The starting design is a nanobody that lies against ribosome-binding factor A from Clostridia, using its three CDR loops and part of its framework.

Starting nanobody: EVQLVESGGGLVQAGGSLRLSCAASGFTVSFYLMGWYRQAPGKQRVVVASIFPLGGTIYANSVKGRFTISRDNAKNTVYLQMNSLKPEDTAVYYCARLNFSGGKSYSSWGQGTQVTVSS

Target: MATFRASRTEEDIHRELCDIMRGLKDPRVSGLISIVKLDLARDLSHCKVYISSMDGIAAAKSAAAGLRSAQGFIKRELNARLKLRKLPEFSFIADDSIAHSADIARILDGLHTQDQEH

Predicted starting complex, target first:
């Protein structure tokens, strides 16, 4: 299994961003979304934040739009919480990996083993 | 390093209750998608409940209304409250952190905890 570890700064941004997102009142930022990937440039100039939703790509796009509309607030909160010397520009990118996960798809579709009657 | 330690399994009569615990270290449970899986004898390991970072929950149809996933952020612990247990709930239960990059799941889980429901 190929893995790589997020930087400490990347993990800190992920953690604090999740906390900030929990406090947003925008209904597009629902309780069934998650950050599935955070890609921080090594020079800290830019950070890609991939947002996925249980309800699929349209819901993920809606959540990403909500996060973009709150970007000023998000950046102010991150700056206060992390005290970074350089705060990256954030891109919020819709992702569909949760909706396409085999594990989650079994829950969504009600798929059962062949010993289930239909 | 990510570690997950399940506990709280045991033998229980049908209709009974158990509460499973998943103590996590190396990461904060409330910032990741967490799930409970189970593996019955001769079956594949399947997810039965998940809790999202923002607090939403999902359940397999077979456990909906009977099982409740929750977390205690101060203890960095995820729970599965299992009520109205049935013999078909007999399985090894695993806690996992679910990753979904590229359509693949990458999970960490421990040895699991056995739940046996007698009729």
């Amino acid at each position: 299994m190929a893995t790589f570890r997020a930087s400490r700064t990347e993990e800190d941004i992920h953690r604090e961003l999740c906390d900030i997102m929990r406090g947003l009142k925008d209904p597009r930022v629902s309780g069934l979304i998650s950050i599935v990937k955070l890609d921080l440039a090594r020079d800290l100039s830019h950070c890609k934040v991939y947002i996925s939703s249980m309800d699929g790509i349209a819901a993920a796009k809606s959540a990403a739009a909500g996060l973009r509309s709150a970007q000023g607030f998000i950046k102010r909160e991150l700056n206060a919480r992390l005290k970074l010397r350089k705060l990256p520009e954030f891109s919020f990118i819709a992702d569909d990996s949760i909706a396409h996960s085999a594990d989650i798809a079994r829950i969504l579709d009600g798929l059962h083993t062949q010993d289930q009657e239909h | 390093e990510v570690q997950l330690v399940e506990s709280g399994g045991g033998l229980v009569q049908a209709g009974g209750s158990l509460r499973l615990s998943c103590a996590a270290s190396g990461f904060t449970v409330s910032f990741y998608l967490m799930g409970w899986y189970r593996q019955a004898p001769g079956k594949q390991r399947v997810v039965v409940a998940s809790i999202f970072p923002l607090g939403g929950t999902i359940y397999a149809n077979s456990v909906k209304g009977r099982f409740t996933i929750s977390r205690d952020n101060a203890k960095n612990t995820v729970y599965l409250q299992m009520n109205s247990l049935k013999p078909e709930d007999t399985a090894v239960y695993y806690c996992a952190r679910l990753n979904f990059s590229g359509g693949k799941s990458y999970s960490s889980w421990g040895q699991g905890t056995q739940v046996t429901v007698s009729s």

Both chains are numbered sequentially. CDR1 meets the target helix spanning H14 to R22, CDR2 covers target G31 to S34 and M54, and CDR3 rests on target S97 to I104. The framework reaches target D103, R106 and I107. Every structure and binding effect here is computed rather than measured.

Each variant mutates the template, the best nanobody so far, and replaces it only if expected to help.

## Variant 1

Binder K104, in CDR3, has no lasting target contact. What does K104L do?

Result: It is expected to hurt. Leucine finds no partner either, while binder F31 gains contact with target H14. The contacts do not explain the setback.

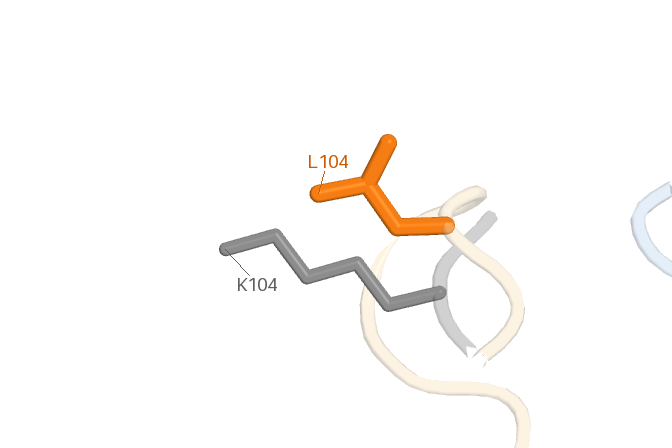
K104L is shown with the old side chain gray and the new orange; target residues, blue in other close-ups, are too distant to appear. Dashes in these pictures mark polar contacts in a single prediction; the text follows the consensus of the predictions, so the two can differ.

## Variant 2

The backbone of binder S30, in CDR1, hydrogen-bonds to target R22. How does S30V fare?

Result: Little change is expected. Valine only grazes R22 and the bond disappears, suggesting that this bond contributes little.

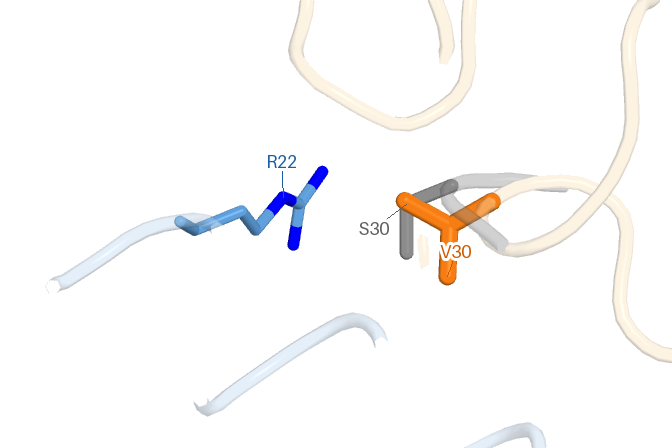
S30V beside target R22.

## Variant 3

In CDR2, F52 touches target L32, I33, M54 and I98, and L54 touches target M21, R22, G31 and I33. In CDR3, F100 lies against target S97, I98, S101 and I104, with a backbone hydrogen bond to S97. What follows from F52Y+L54S+F100H?

Result: The combination is expected to hurt badly, and the nanobody cannot be placed reliably. Making these hydrophobic side chains more polar probably undermines the interface, though no single mutation can be blamed.

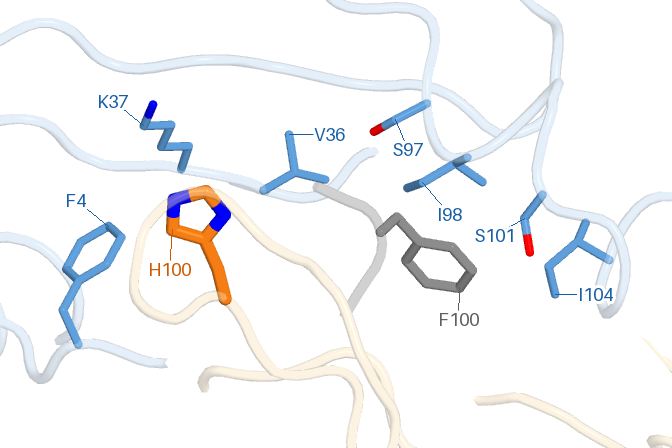
F100H, overlaid on the earlier pose, near target V36, S97, I98, S101 and I104.

## Variant 4

Binder I58, in CDR2, rests against target M54 and I107. Does I58V matter?

Result: It is expected to be neutral. Valine keeps both partners, so the extra carbon seems dispensable. Binder V46, N61 and L98 gain contacts with target R106, G110 and I104, respectively, without net benefit.

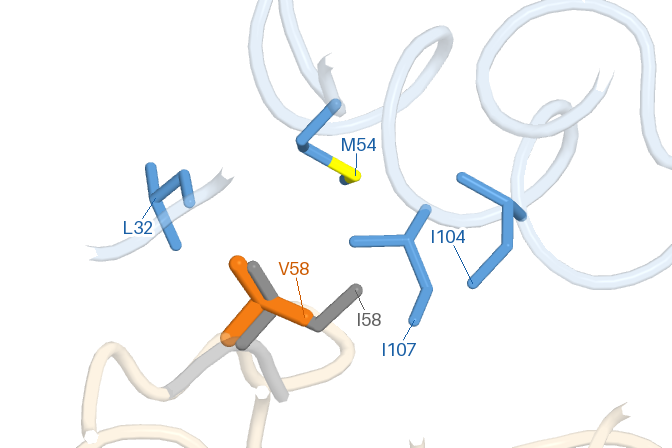
I58V among target L32, M54, I104 and I107.

## Variant 5

Binder S50, in CDR2, only brushes target I104. What happens with S50R?

Result: Arginine is expected to hurt. It forms a salt bridge with target D103, but the nanobody shifts and its Y37 and V47 stop packing against D103. Accommodating the long side chain may cost more than the charge pair returns.

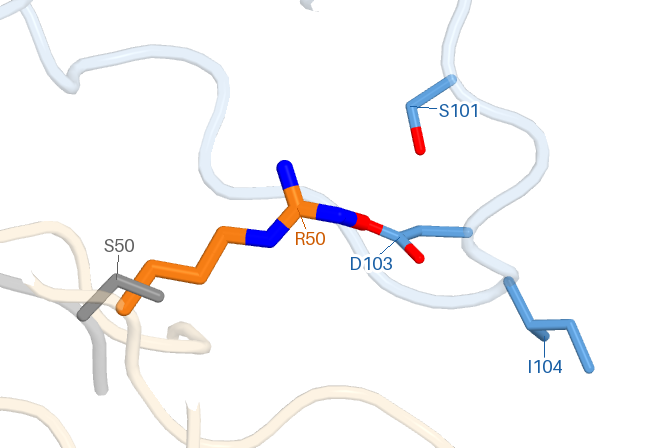
S50R near target S101, D103 and I104.

## Variant 6

Binder Y32, in CDR1, leans on target H14. What is the effect of Y32A?

Result: Predicted binding stays about level. The H14 contact goes, as does that between binder F52 and target I33, so neither appears essential.

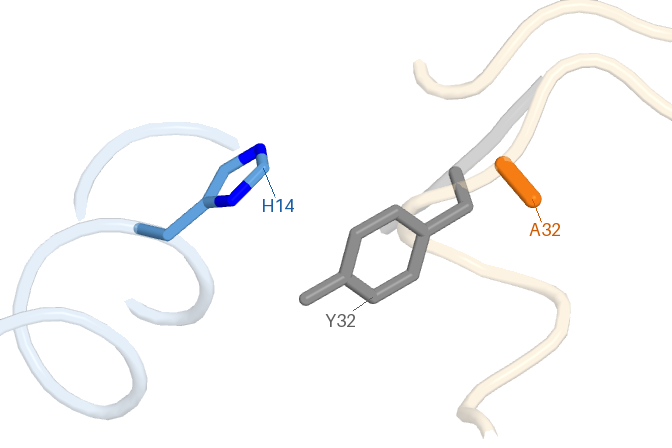
Y32A beside target H14.

## Variant 7

Binder F100 spans target S97, I98, S101 and I104. How does F100N alone compare?

Result: This mutation is expected to hurt severely. Asparagine merely skims target V36, S97 and I98, and the backbone bond is lost. A small polar amide probably cannot replace the ring on this partly hydrophobic surface.

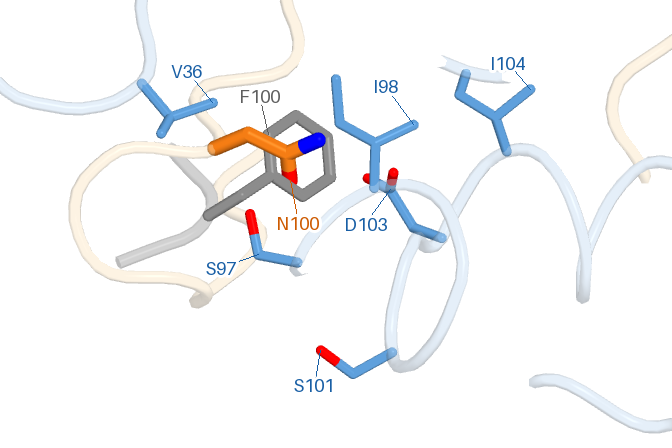
F100N with target V36, S97, I98, S101 and I104.

## Variant 8

Binder S50 grazes target I104, binder F100 covers the patch around target I98, and CDR3's Y106 has no stable partner. What does S50R+F100L+Y106F bring?

Result: The set is expected to hurt. Leucine touches target V36, while the other new residues make no lasting contact. The pose moves and binder Y37 and V47 lose target D103, much as with S50R alone, so arginine may be partly responsible.

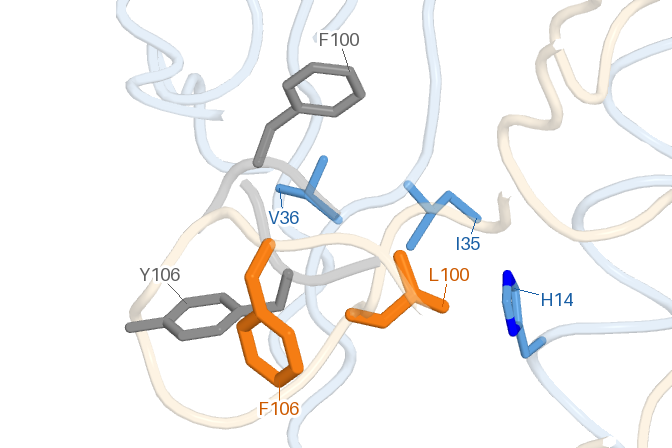
F100L+Y106F near target H14, I35 and V36, with the old binder overlaid on the new pose.

## Variant 9

Binder S30 bonds to target R22, its neighbour F31 touches target R15 and C18, and CDR3's G103 brushes target S97. How does S30G+F31Y+G103L fare?

Result: It is expected to help and becomes the template. Glycine keeps the backbone bond. Tyrosine retains the ring's contacts, adds target D19 and R22, and hydrogen-bonds to D19. Leucine grazes target H100, and binder V47 loses target D103. A hydroxyl meeting a carboxylate plausibly explains the gain, but F31Y is not tested alone.

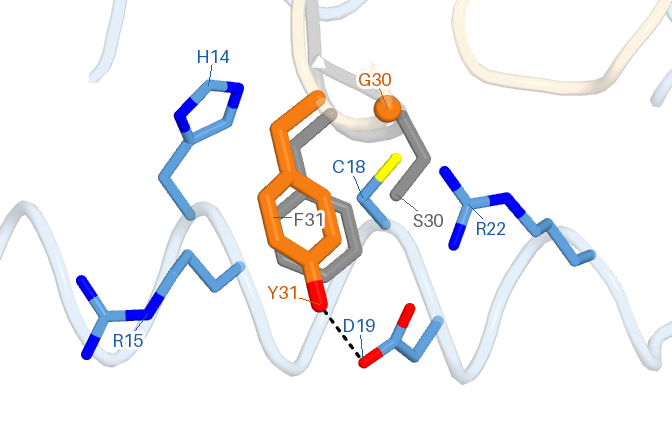
S30G+F31Y against target R15, C18, D19 and R22.

## Variant 10

Binder Y31 now lies along the target helix and bonds to its D19. In CDR3, G102 skims target S97 and K104 has no regular partner. What about Y31W+G102N+K104V?

Result: Together they are expected to hurt. Tryptophan keeps only target R15 and C18, and neither new CDR3 residue holds a contact. Losing the D19 bond may contribute, as may replacing lysine, given the K104L outcome.

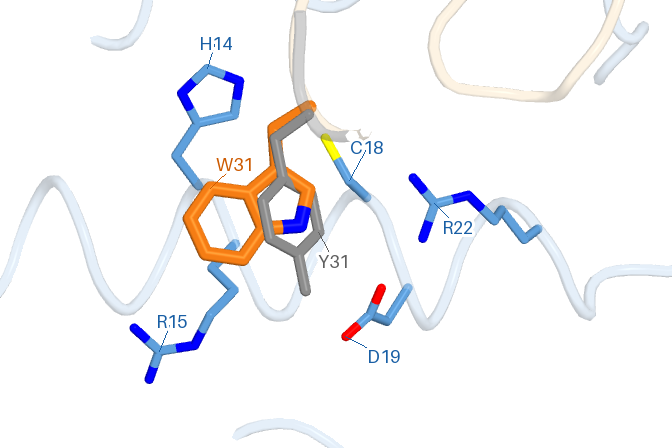
Y31W against target R15, C18, D19 and R22.

## Variant 11

Binder S107, in CDR3, lightly touches target D103. What does S107Y change?

Result: No real difference is expected. Tyrosine packs against D103 and hydrogen-bonds to it, but binder Y37 loses its own bond there. One interaction seems to replace another.

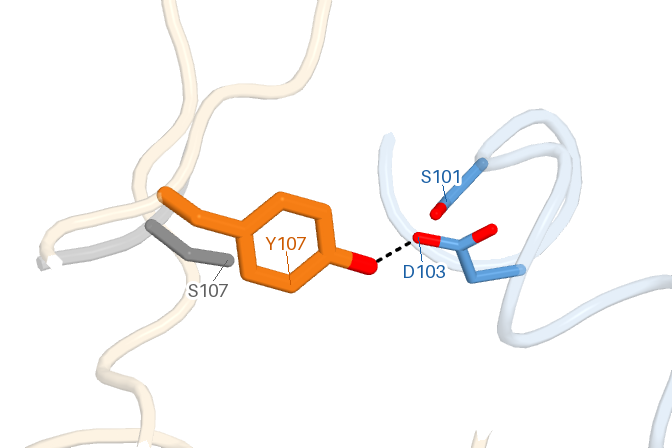
S107Y near target S101 and D103.

## Variant 12

Binder I58 still contacts target M54 and I107. How does I58V behave in this template?

Result: Again it is expected to neither help nor hurt. Both contacts survive, so valine appears sufficient. Binder Y31 adds a backbone bond to target H14, and binder V47 regains target D103.

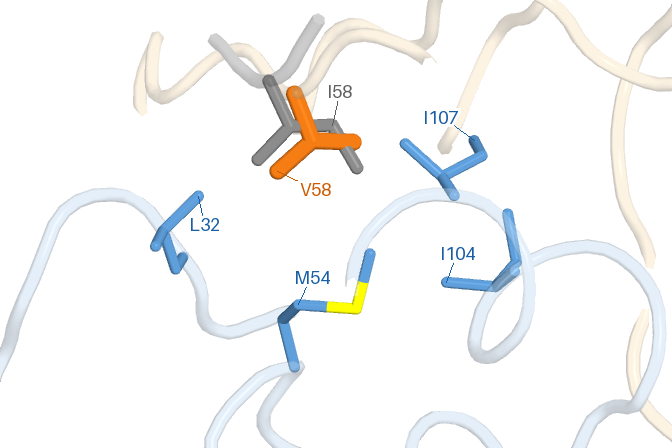
I58V with target L32, M54, I104 and I107.

## Variant 13

Binder G56, in CDR2, bonds backbone to backbone with target G31. Binder F100 now rests on target V36, S97 and I98, and binder S107 brushes target D103. What comes of G56N+F100Y+S107R?

Result: The variant is expected to hurt. Arginine makes a salt bridge with D103, but tyrosine loses I98, and asparagine trades the backbone bond for packing against target G31 and L32. Either loss could outweigh the new charge pair.

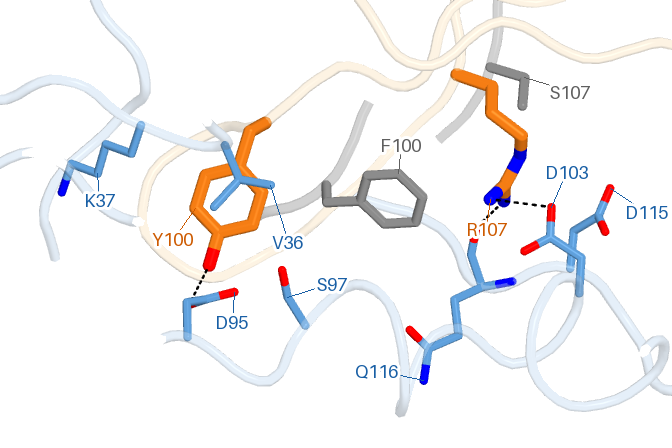
F100Y+S107R near target V36, K37, S97 and D103.

## Variant 14

Binder S105, in CDR3, hydrogen-bonds to target S101. What does S105P do?

Result: Proline is expected to help and joins the template. It packs against S101, while binder L33 and I58 gain target I98 and L32, respectively. Binder Y37 moves its bond to the backbone of target D103, and binder Y32 leaves target H14. Proline's rigidity may hold CDR3 in a favorable shape.

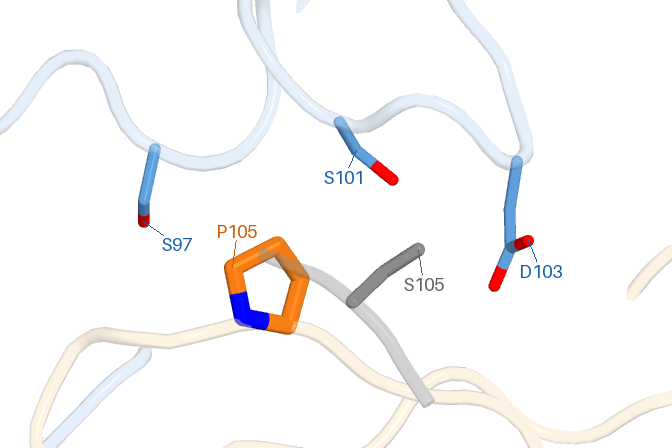
S105P beside target S97, S101 and D103.

## Variant 15

Binder P53, in CDR2, touches target S34 and makes a backbone bond to target R22. In CDR3, G102 grazes target V36 and K37, and P105 meets target S101. How does P53Y+G102D+P105N compare?

Result: These mutations are expected to hurt greatly. Tyrosine adds target C18, M21 and I33, asparagine bonds to S101, and aspartate has no lasting partner. However, binder L54 loses target M21, binder L103 loses target Y50, and binder Y37 loses its bond to target D103. Replacing two prolines and a glycine may disturb the loops' shapes.

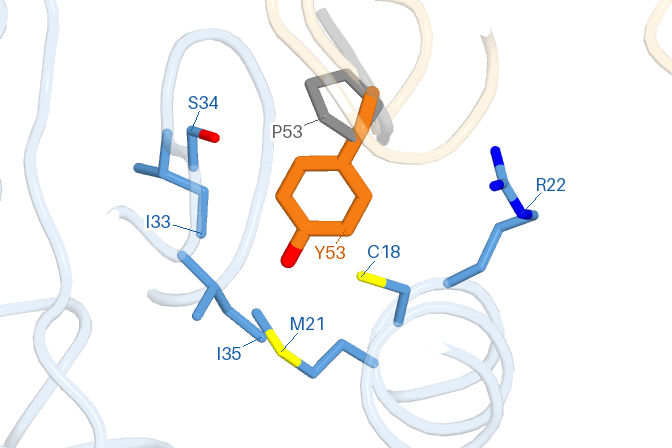
P53Y among target C18, M21, R22, I33 and S34.

## Variant 16

Binder F52 sits among target L32, I33, M54 and I98. In CDR3, L98 skims target I98, S101 and D103, and S107 now hydrogen-bonds to that aspartate. What happens with F52Y+L98V+S107A?

Result: The change is expected to hurt. The nanobody shifts, tyrosine keeps only L32, and both smaller residues lose contact. Binder L33, Y37 and V47 also lose packing. A hydroxyl may suit the hydrophobic patch poorly, though its effect is not isolated.

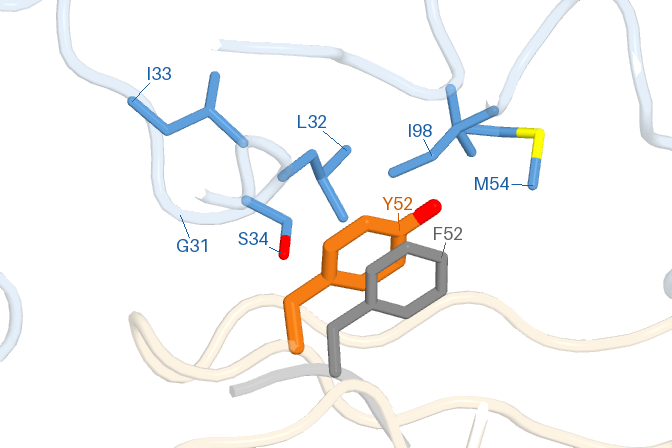
F52Y among target L32, I33, M54 and I98.

## Variant 17

Binder S50 remains just within reach of target I104. What is the effect of S50F?

Result: Phenylalanine is expected to hurt. It packs against I104, but hydrogen bonds from binder Q44 to target R106 and from binder S107 to target D103 disappear. As with arginine, bulk here seems to unsettle neighbouring contacts.

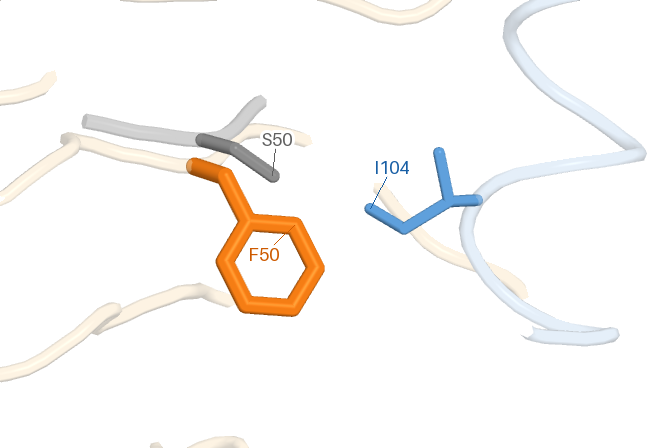
S50F beside target I104.

## The overall best design

Variant 14, carrying S30G+F31Y+G103L+S105P, is predicted to bind far better than the starting nanobody, with a confidently modelled interface.

Final nanobody: EVQLVESGGGLVQAGGSLRLSCAASGFTVGYYLMGWYRQAPGKQRVVVASIFPLGGTIYANSVKGRFTISRDNAKNTVYLQMNSLKPEDTAVYYCARLNFSGLKPYSSWGQGTQVTVSS

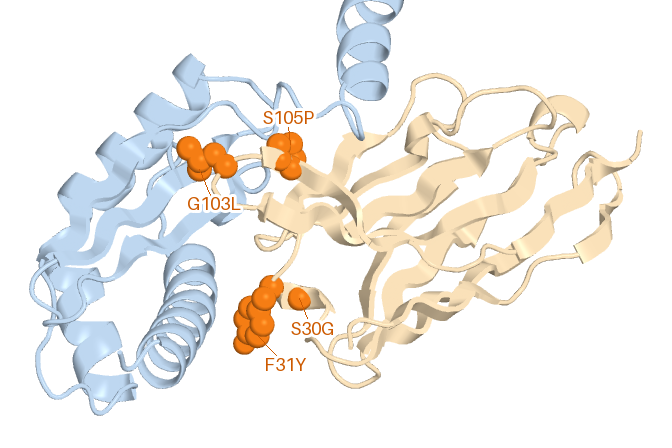
The final complex, with the target pale blue, the binder pale orange and the mutated side chains as orange spheres.

## What this target wants

The predictions favor a hydrophobic centre, with binder F52, L54 and I58 over target M21, L32, I33 and M54, and binder F100 on target V36, S97 and I98. Valine serves equally at binder position 58, whereas every variant replacing F100 is expected to hurt.

Around that centre, they favor hydrogen-bonding partners: binder Y31 for target D19, binder Y37 and S107 for target D103, and binder Q44 for target R106. Proline is favored at binder position 105. The best design also keeps its P53 and G56, and rests its L103 against target K37, Y50 and D95.

The predictions argue against bulk at binder position 50, a small polar residue at 100 and a hydrophobic replacement for K104. Less certainly, since the evidence comes from combined mutations, they disfavor added polarity at binder positions 52 and 54. New salt bridges to target D103 bring no predicted gain in variants that also give up existing contacts.